Biochemist: The target is a sortase domain-containing protein from Staphylococcus aureus.

Target sequence: MCIRDSHNTILYGHHVGDNTMFDVLEDYLKQSFYEKHKIIEFDNKYGKYQLQVFSAYKTTTKDNYIRTDFENDQDYQQFLDETKRKSVINSDVNVTVKDKIMTLSTCEDAYSETTKRIVVVAKIIKVS

Starting binder sequence: GPPPIRIHGLPDTREEFREFLRERLRELREKADLSDPLTRRLIERIENYLRNGPSERLERLVLSDINEYVAKMRKPGEPYEPYAWQDDFYRN

Co-folded model of the target and the binder:
């Protein structure tokens, strides 16, 4: 996937029984963990990126964060503001409508009755 | 300090994903400890996908096994290096 075309790129991790990065996303709900892991390194076939984490929260619906394109800058700014307001961590990362973001999501719900998710959002900086 | 967190984005298309898996399979066969049950299970999972895929179910299973392998083979001080799906394309 090419990051240049979407304001918000969504990454889904492993769904069940996984001790990987996405098990670690719950740790981002703690300020002390965020302070030690402000940057996530990301790469794909298009290059290498730094993900500067600015928001982490729990939600019961995926509709809050799956938006990838916006009608205009005001729409995107409102989404960014909402994303910052939902966060349980405090971050100094400066995010504007000129920035692209990446949303990392767990799938906590192995059962049909719950849809709880951990969501971590970061500003994308291309490094190479 | 704490080990870095690294995420590898999966390819954009199913054909690219198949090629990614062929390369991983070659690396496992050449370099990994084939007496290890987790290694053999991952090889078998990749072979099953290449034989019977594409399908969303098989893609999720092979990703699950790749990430379990990566997590188990990680040594202290090494980064977390999981692979992740980008977008919901494979979910249709």
């Amino acid at each position: 996937m090419c990051i240049r075309d979407s304001h918000n790129t969504i990454l889904y991790g492993h769904h069940v029984g996984d001790n990987t990065m996405f098990d670690v996303l719950e740790d981002y709900l703690k300020q002390s963990f965020y302070e030690k892991h402000k940057i996530i390194e990301f790469d794909n076939k298009y290059g290498k990126y730094q993900l500067q984490v600015f928001s982490a929260y729990k939600t019961t619906t995926k509709d809050n964060y799956i938006r990838t394109d916006f009608e205009n800058d005001q729409d995107y700014q409102q989404f960014l503001d909402e994303t910052k307001r939902k966060s349980v961590i405090n971050s100094d990362v400066n995010v504007t409508v000129k920035d692209k973001i990446m949303t990392l999501s767990t799938c906590e719900d192995a059962y049909s009755e719950t849809t709880k998710r951990i969501v971590v959002v970061a500003k994308i900086i291309k490094v190479s | 300090g704490p080990p870095p967190i690294r995420i590898h984005g999966l390819p954009d298309t199913r054909e690219e994903f198949r090629e990614f898996l062929r390369e991983r399979l070659r690396e496992l066969r050449e370099k990994a400890d084939l007496s290890d049950p987790l290694t053999r299970r991952l090889i078998e999972r990749i072979e099953n996908y290449l034989r019977n895929g594409p399908s969303e179910r098989l893609e999720r299973l092979v990703l699950s096994d790749i990430n379990e392998y990566v997590a188990k083979m990680r040594k202290p001080g090494e980064p977390y290096e999981p692979y992740a799906w980008q977008d919901d394309f494979y979910r249709n």

Structural biologist: All the structures and outcomes here are model-based predictions, and none has been tested experimentally.

Biochemist: What does Q86E do to the binder?

Structural biologist: It is predicted to boost binding. Gln86, on the binder's second strand, rests against the target's Leu11. Glutamate keeps that contact, reaches the target's Phe42 and hydrogen-bonds to its Asn44, so a good hydrogen-bond acceptor seems to suit this spot. Binder Arg60 and Tyr80 also pick up contacts with the target's His14 and Met21, respectively. The mutation is carried forward.

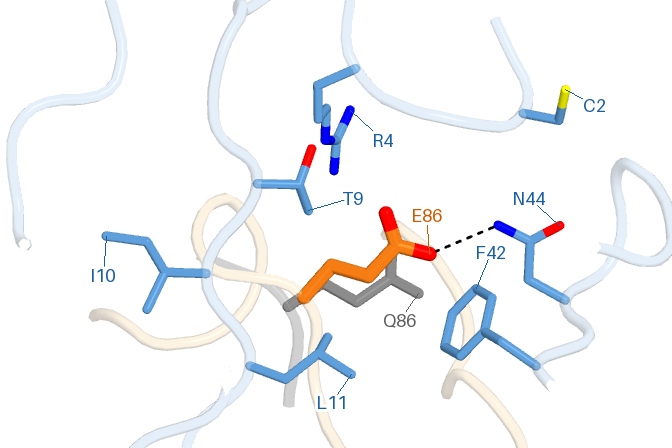
Q86E near target Leu11, Phe42 and Asn44, with the old side chain gray, the new one orange and target residues blue, as in all the close-ups. Here and below, any dashes link polar atoms that lie close in one sampled model; the discussion ignores those that don't recur across predictions.

Biochemist: And W85L, next door?

Structural biologist: That is a poorer predicted binder. Binder Trp85 only grazes the target's Ile10, Leu11 and Tyr12, and leucine just brushes Leu11. Binder Glu86 loses touch with target Phe42, so the large ring may help hold the strand in position.

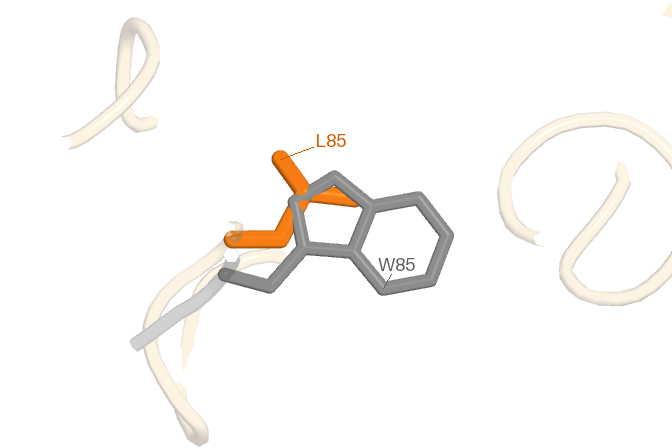
W85L, with no target residue close enough to be drawn.

Biochemist: How about I5V/E68Q/E86V?

Structural biologist: Predicted binding is far weaker, and no reliable bound arrangement emerges. Ile5, on the binder's first strand, sits among the target's Val24, Tyr28, Phe33, His37 and Ile40, a largely hydrophobic patch that valine might fill less well. Val86 cannot make the side-chain hydrogen bond to target Asn44, while Glu68, on the binder's third helix, has no lasting contact to lose. The effects of these mutations cannot be separated.

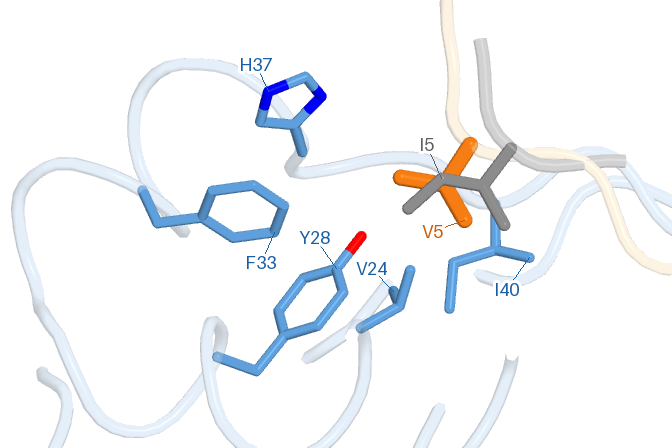
I5V beside target Val24, Tyr28, Phe33, His37 and Ile40.

Biochemist: What happens with R60A/Y80F/A84P?

Structural biologist: A large predicted loss, with the binder's placement left uncertain. Alanine removes the long side chain that binder Arg60 lays against target His14. Phenylalanine lacks the hydroxyl of binder Tyr80, which hydrogen-bonds to target Thr20 and the Met21 backbone. Proline at binder position 84, beside target Leu11, could distort the second strand. Any of these might contribute.

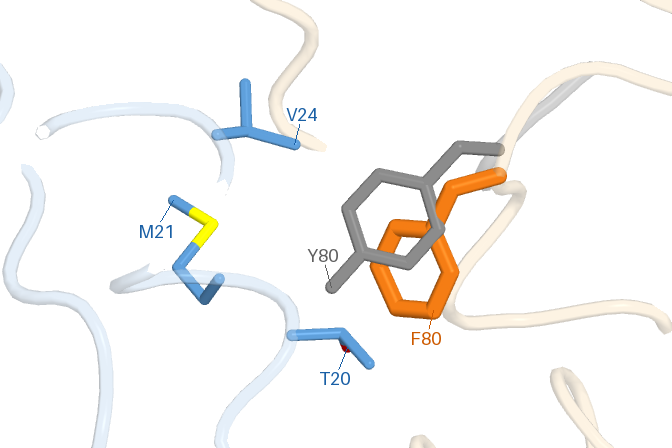
Y80F laid onto the earlier design's pose, with target Thr20, Met21 and Val24.

Biochemist: What about E16Y, in the binder's first helix?

Structural biologist: It is predicted to diminish binding. Binder Glu16 forms a salt bridge with target Lys45, whereas the uncharged tyrosine finds no stable partner. Losing the negative charge is a plausible cause. The hydrogen bond from binder Asp12 to target Tyr46 disappears too.

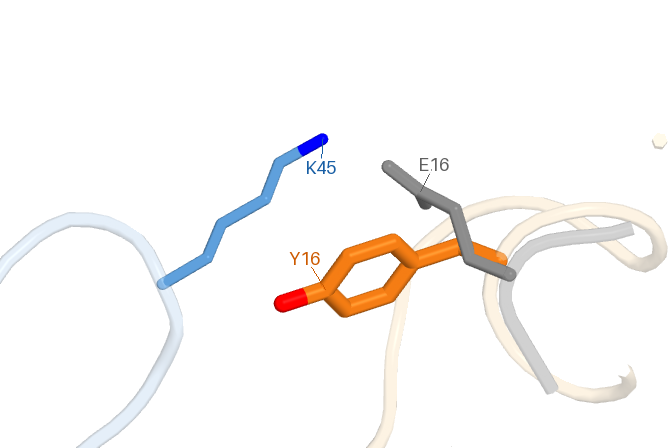
E16Y and target Lys45.

Biochemist: And reversing a charge with E86K?

Structural biologist: Predicted binding is weaker. Lysine only skims the target around Thr9, Ile10 and Leu11, giving up glutamate's packing against Phe42 and its hydrogen bond to Asn44. That fits a preference for an acceptor here, since lysine's amino group is a donor.

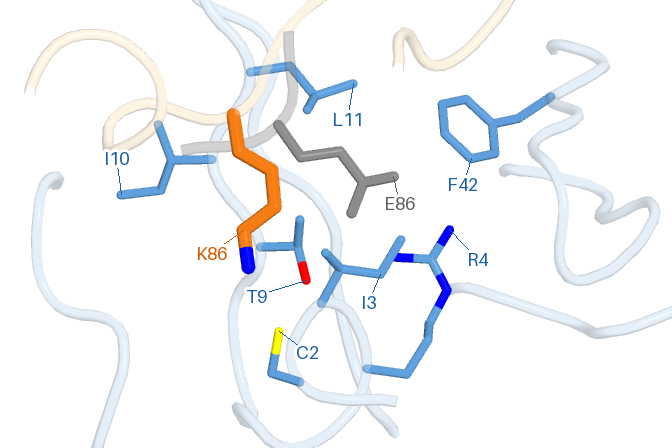
E86K with target Thr9, Ile10, Leu11 and Phe42.

Biochemist: How does A84V fare?

Structural biologist: It is a poorer predicted binder. Binder Ala84 lies against target Leu11, and valine keeps that contact while adding Met21. The contacts do not explain the loss, though a branched side chain may be awkward to fit here.

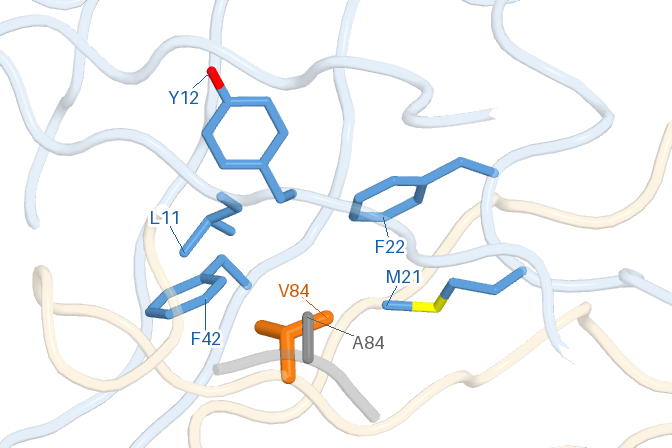
A84V among target Leu11, Tyr12, Met21, Phe22 and Phe42.

Biochemist: What comes of R6S, on the binder's first strand?

Structural biologist: Predicted binding is much weaker, and the model cannot place the binder with confidence. Binder Arg6 lies along target Glu41 and forms a salt bridge with it. Serine offers neither the length nor the charge, and this design alone cannot say which matters.

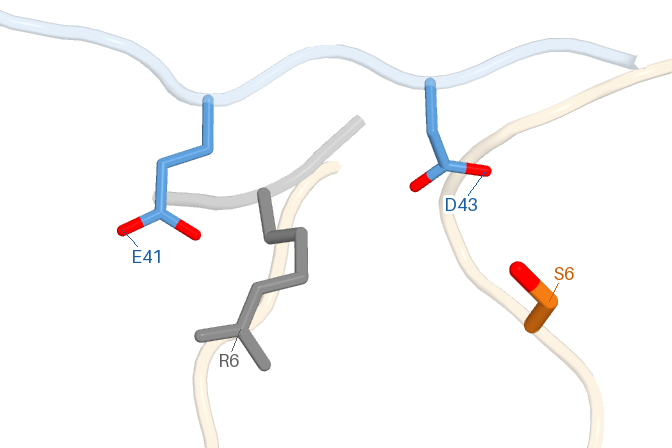
R6S laid onto the earlier design's pose, with target Glu41 and Asp43.

Biochemist: And E16D?

Structural biologist: Predicted binding is about the same, so Glu16 stays. The shorter aspartate hardly reaches target Lys45, but its charge may still attract the lysine, as tyrosine cannot. The bond between binder Asp12 and target Tyr46 is lost here too, so that alone is unlikely to explain the tyrosine result.

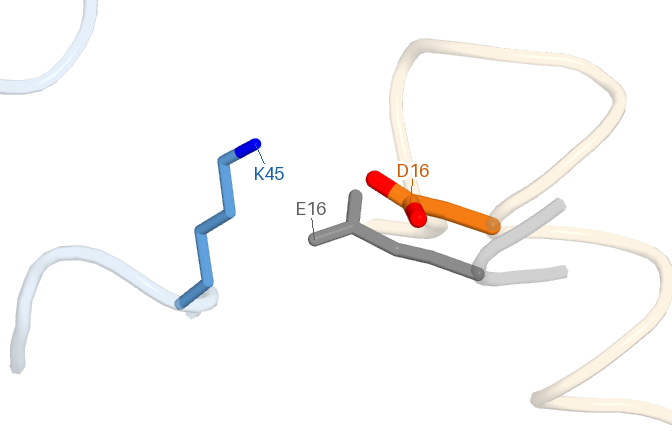
E16D and target Lys45.

Biochemist: What does R6L give?

Structural biologist: A large predicted loss, without a dependable bound structure. Leucine has more bulk than serine, but cannot replace arginine's polar interaction with target Glu41. A purely hydrophobic side chain may be ill suited to this acidic stretch of the target.

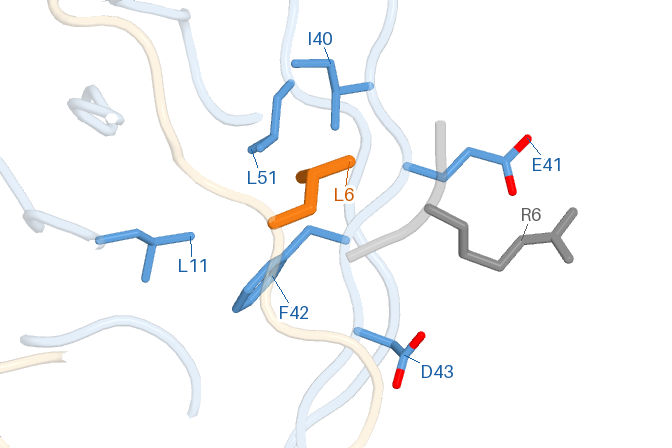
R6L laid onto the earlier design's pose, near target Ile40, Glu41, Phe42 and Asp43.

Biochemist: And D12V, in the loop after that strand?

Structural biologist: It is predicted to diminish binding sharply, leaving no well-defined complex. Binder Asp12 forms salt bridges with the target's Arg4 and Lys45 and hydrogen-bonds to its Tyr46. Valine can do none of this, which suggests that the carboxylate anchors the loop.

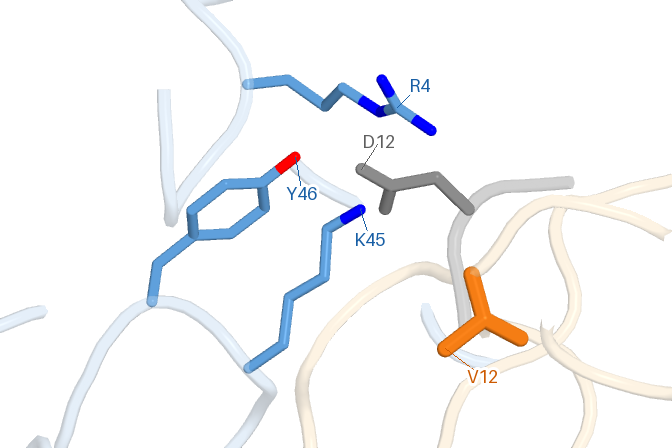
D12V laid onto the earlier design's pose, with target Arg4, Lys45 and Tyr46.

Biochemist: What about P2D, near the binder's N-terminus?

Structural biologist: There is little predicted change, and it is not kept. Binder Pro2 leans on the target's Lys36 and His37. Aspartate lets go of Lys36 but stays against His37 and hydrogen-bonds to it, apparently an even trade.

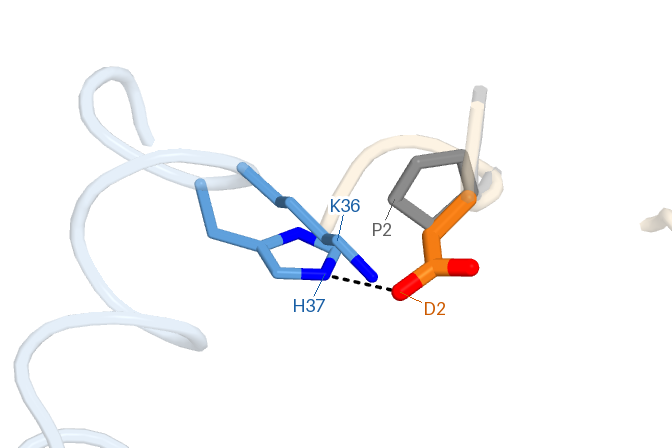
P2D with target Lys36 and His37.

Biochemist: How does R6H compare?

Structural biologist: Predicted binding is essentially unchanged, so Arg6 remains. Histidine still rests on target Glu41 and replaces the salt bridge with hydrogen bonds to Glu41 and Asp43. The salt bridge therefore looks dispensable, perhaps provided the side chain is polar and reaches farther than serine.

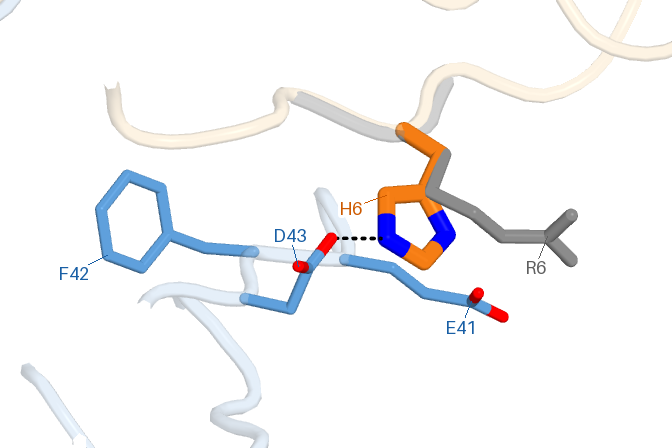
R6H beside target Glu41, Phe42 and Asp43.

Biochemist: And P82F, on the binder's second strand?

Structural biologist: That is a far better predicted binder. Proline touches only target Met21, while phenylalanine spreads across Thr20, Met21 and Val24, on a target helix. Covering this mostly nonpolar surface with an aromatic ring probably explains the gain, even though binder Tyr80 gives up its contacts with Met21. The best design so far now carries P82F/Q86E.

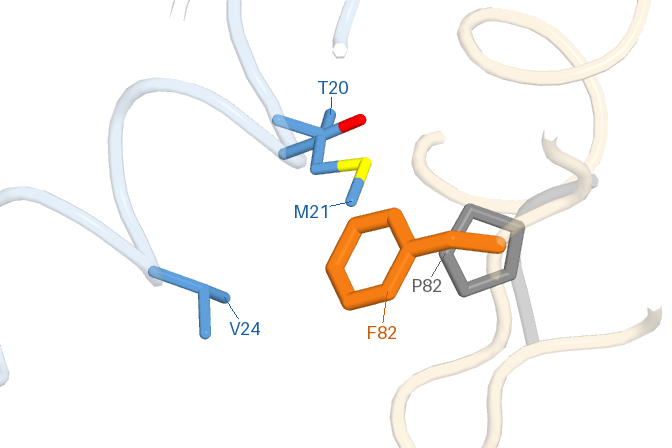
P82F against target Thr20, Met21 and Val24.

Biochemist: What does R6E do on that background?

Structural biologist: Predicted binding holds roughly level, and the design is not adopted. Binder Glu6 still lies along target Glu41, although the salt bridge has become a meeting of like charges. That tolerance is surprising, but arginine, histidine and glutamate are all sizeable and polar, which may matter more here than charge.

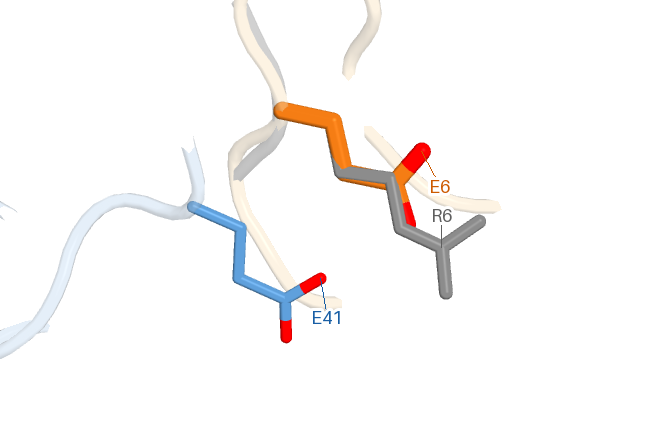
R6E and target Glu41.

Biochemist: What about H8K/G9V/R91P?

Structural biologist: Together they bring a predicted loss. On the binder's first strand, His8 hydrogen-bonds to target Asp43, which lysine scarcely contacts. Val9 keeps glycine's backbone bond to Asp43 and adds packing against target Phe42 and Asn44. Pro91, in the binder's tail, meets target Ser6, where arginine has no regular partner. The binder also shifts: its Phe89 gains hydrophobic contacts, but its Pro2, Arg60 and Glu86 lose their hold on target His37, His14 and Phe42, respectively. No single mutation can be blamed.

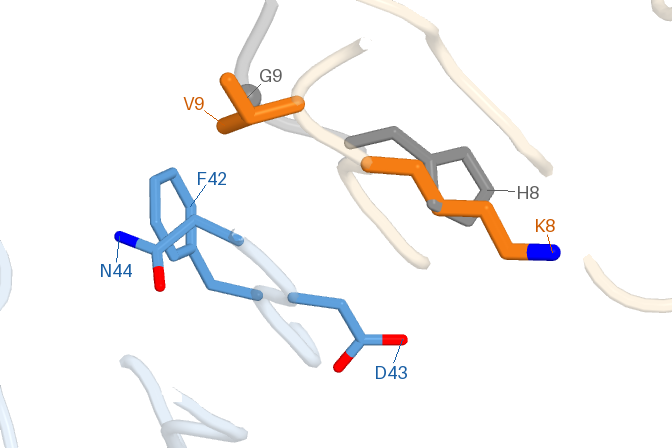
G9V and H8K with target Phe42, Asp43 and Asn44.

Biochemist: And R6E/G9A/L63D?

Structural biologist: Predicted binding is stronger, and these mutations are kept. Binder Glu6 again sits beside target Glu41. Ala9 preserves the backbone bond to target Asp43 and nestles against Phe42 and Asn44. On the binder's third helix, Leu63 has no consistent contact, but Asp63 hydrogen-bonds to both the side chain and backbone of target His14. Binder Lys72 also gains a salt bridge to target Asp18, and binder Trp85 a backbone bond to target Tyr12. Since R6E alone changes little, the gain probably involves G9A, L63D or both, but neither is isolated.

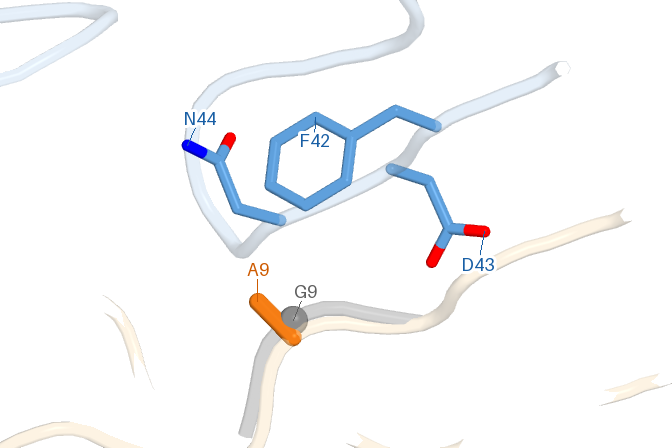
G9A with target Phe42, Asp43 and Asn44.

Biochemist: Which design is best overall?

Structural biologist: The one carrying R6E/G9A/L63D/P82F/Q86E. It is a far better predicted binder than the starting design, and its interface is modelled with confidence.

Final binder sequence: GPPPIEIHALPDTREEFREFLRERLRELREKADLSDPLTRRLIERIENYLRNGPSERLERLVDSDINEYVAKMRKPGEPYEFYAWEDDFYRN

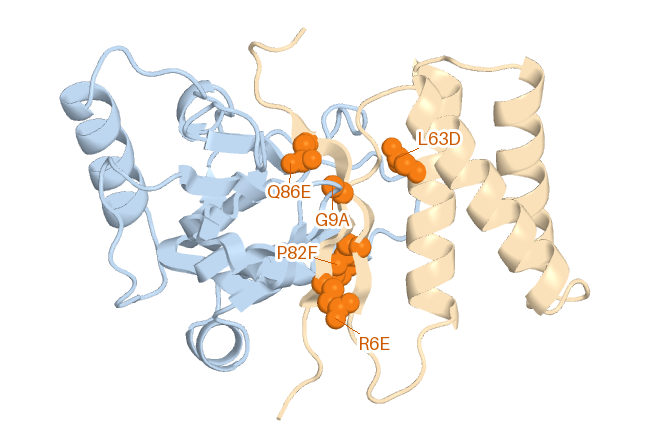
The whole final complex, with the target pale blue, the binder pale orange and the side chains that differ from the start shown as orange spheres.

Biochemist: So what does this target want from a binder?

Structural biologist: The predictions favor a binder whose strands pair with the target's backbone, the first along Glu41 and Asp43 and the second along Ile10 and Tyr12. Binder Ile5 and Ile7 supply hydrophobic packing around target Ile40, though neither is tested alone. An aromatic ring at binder position 82, covering target Thr20, Met21 and Val24, gives the largest predicted gain.

Acidic side chains are favored at binder position 12, facing target Arg4 and Lys45, at 16, also facing Lys45, and at 86, facing Asn44. Binder position 6 appears to need a sizeable polar residue, whatever its charge, while 84 prefers alanine to valine and 85 tryptophan to leucine. Binder Ala9 and Asp63 look useful, but the evidence for them is shared.

The predictions argue against serine or leucine at binder position 6, valine at 12, tyrosine at 16 and lysine at 86. They also caution against trusting added contacts alone, since valine at 84 touches more of the target yet makes a poorer predicted binder.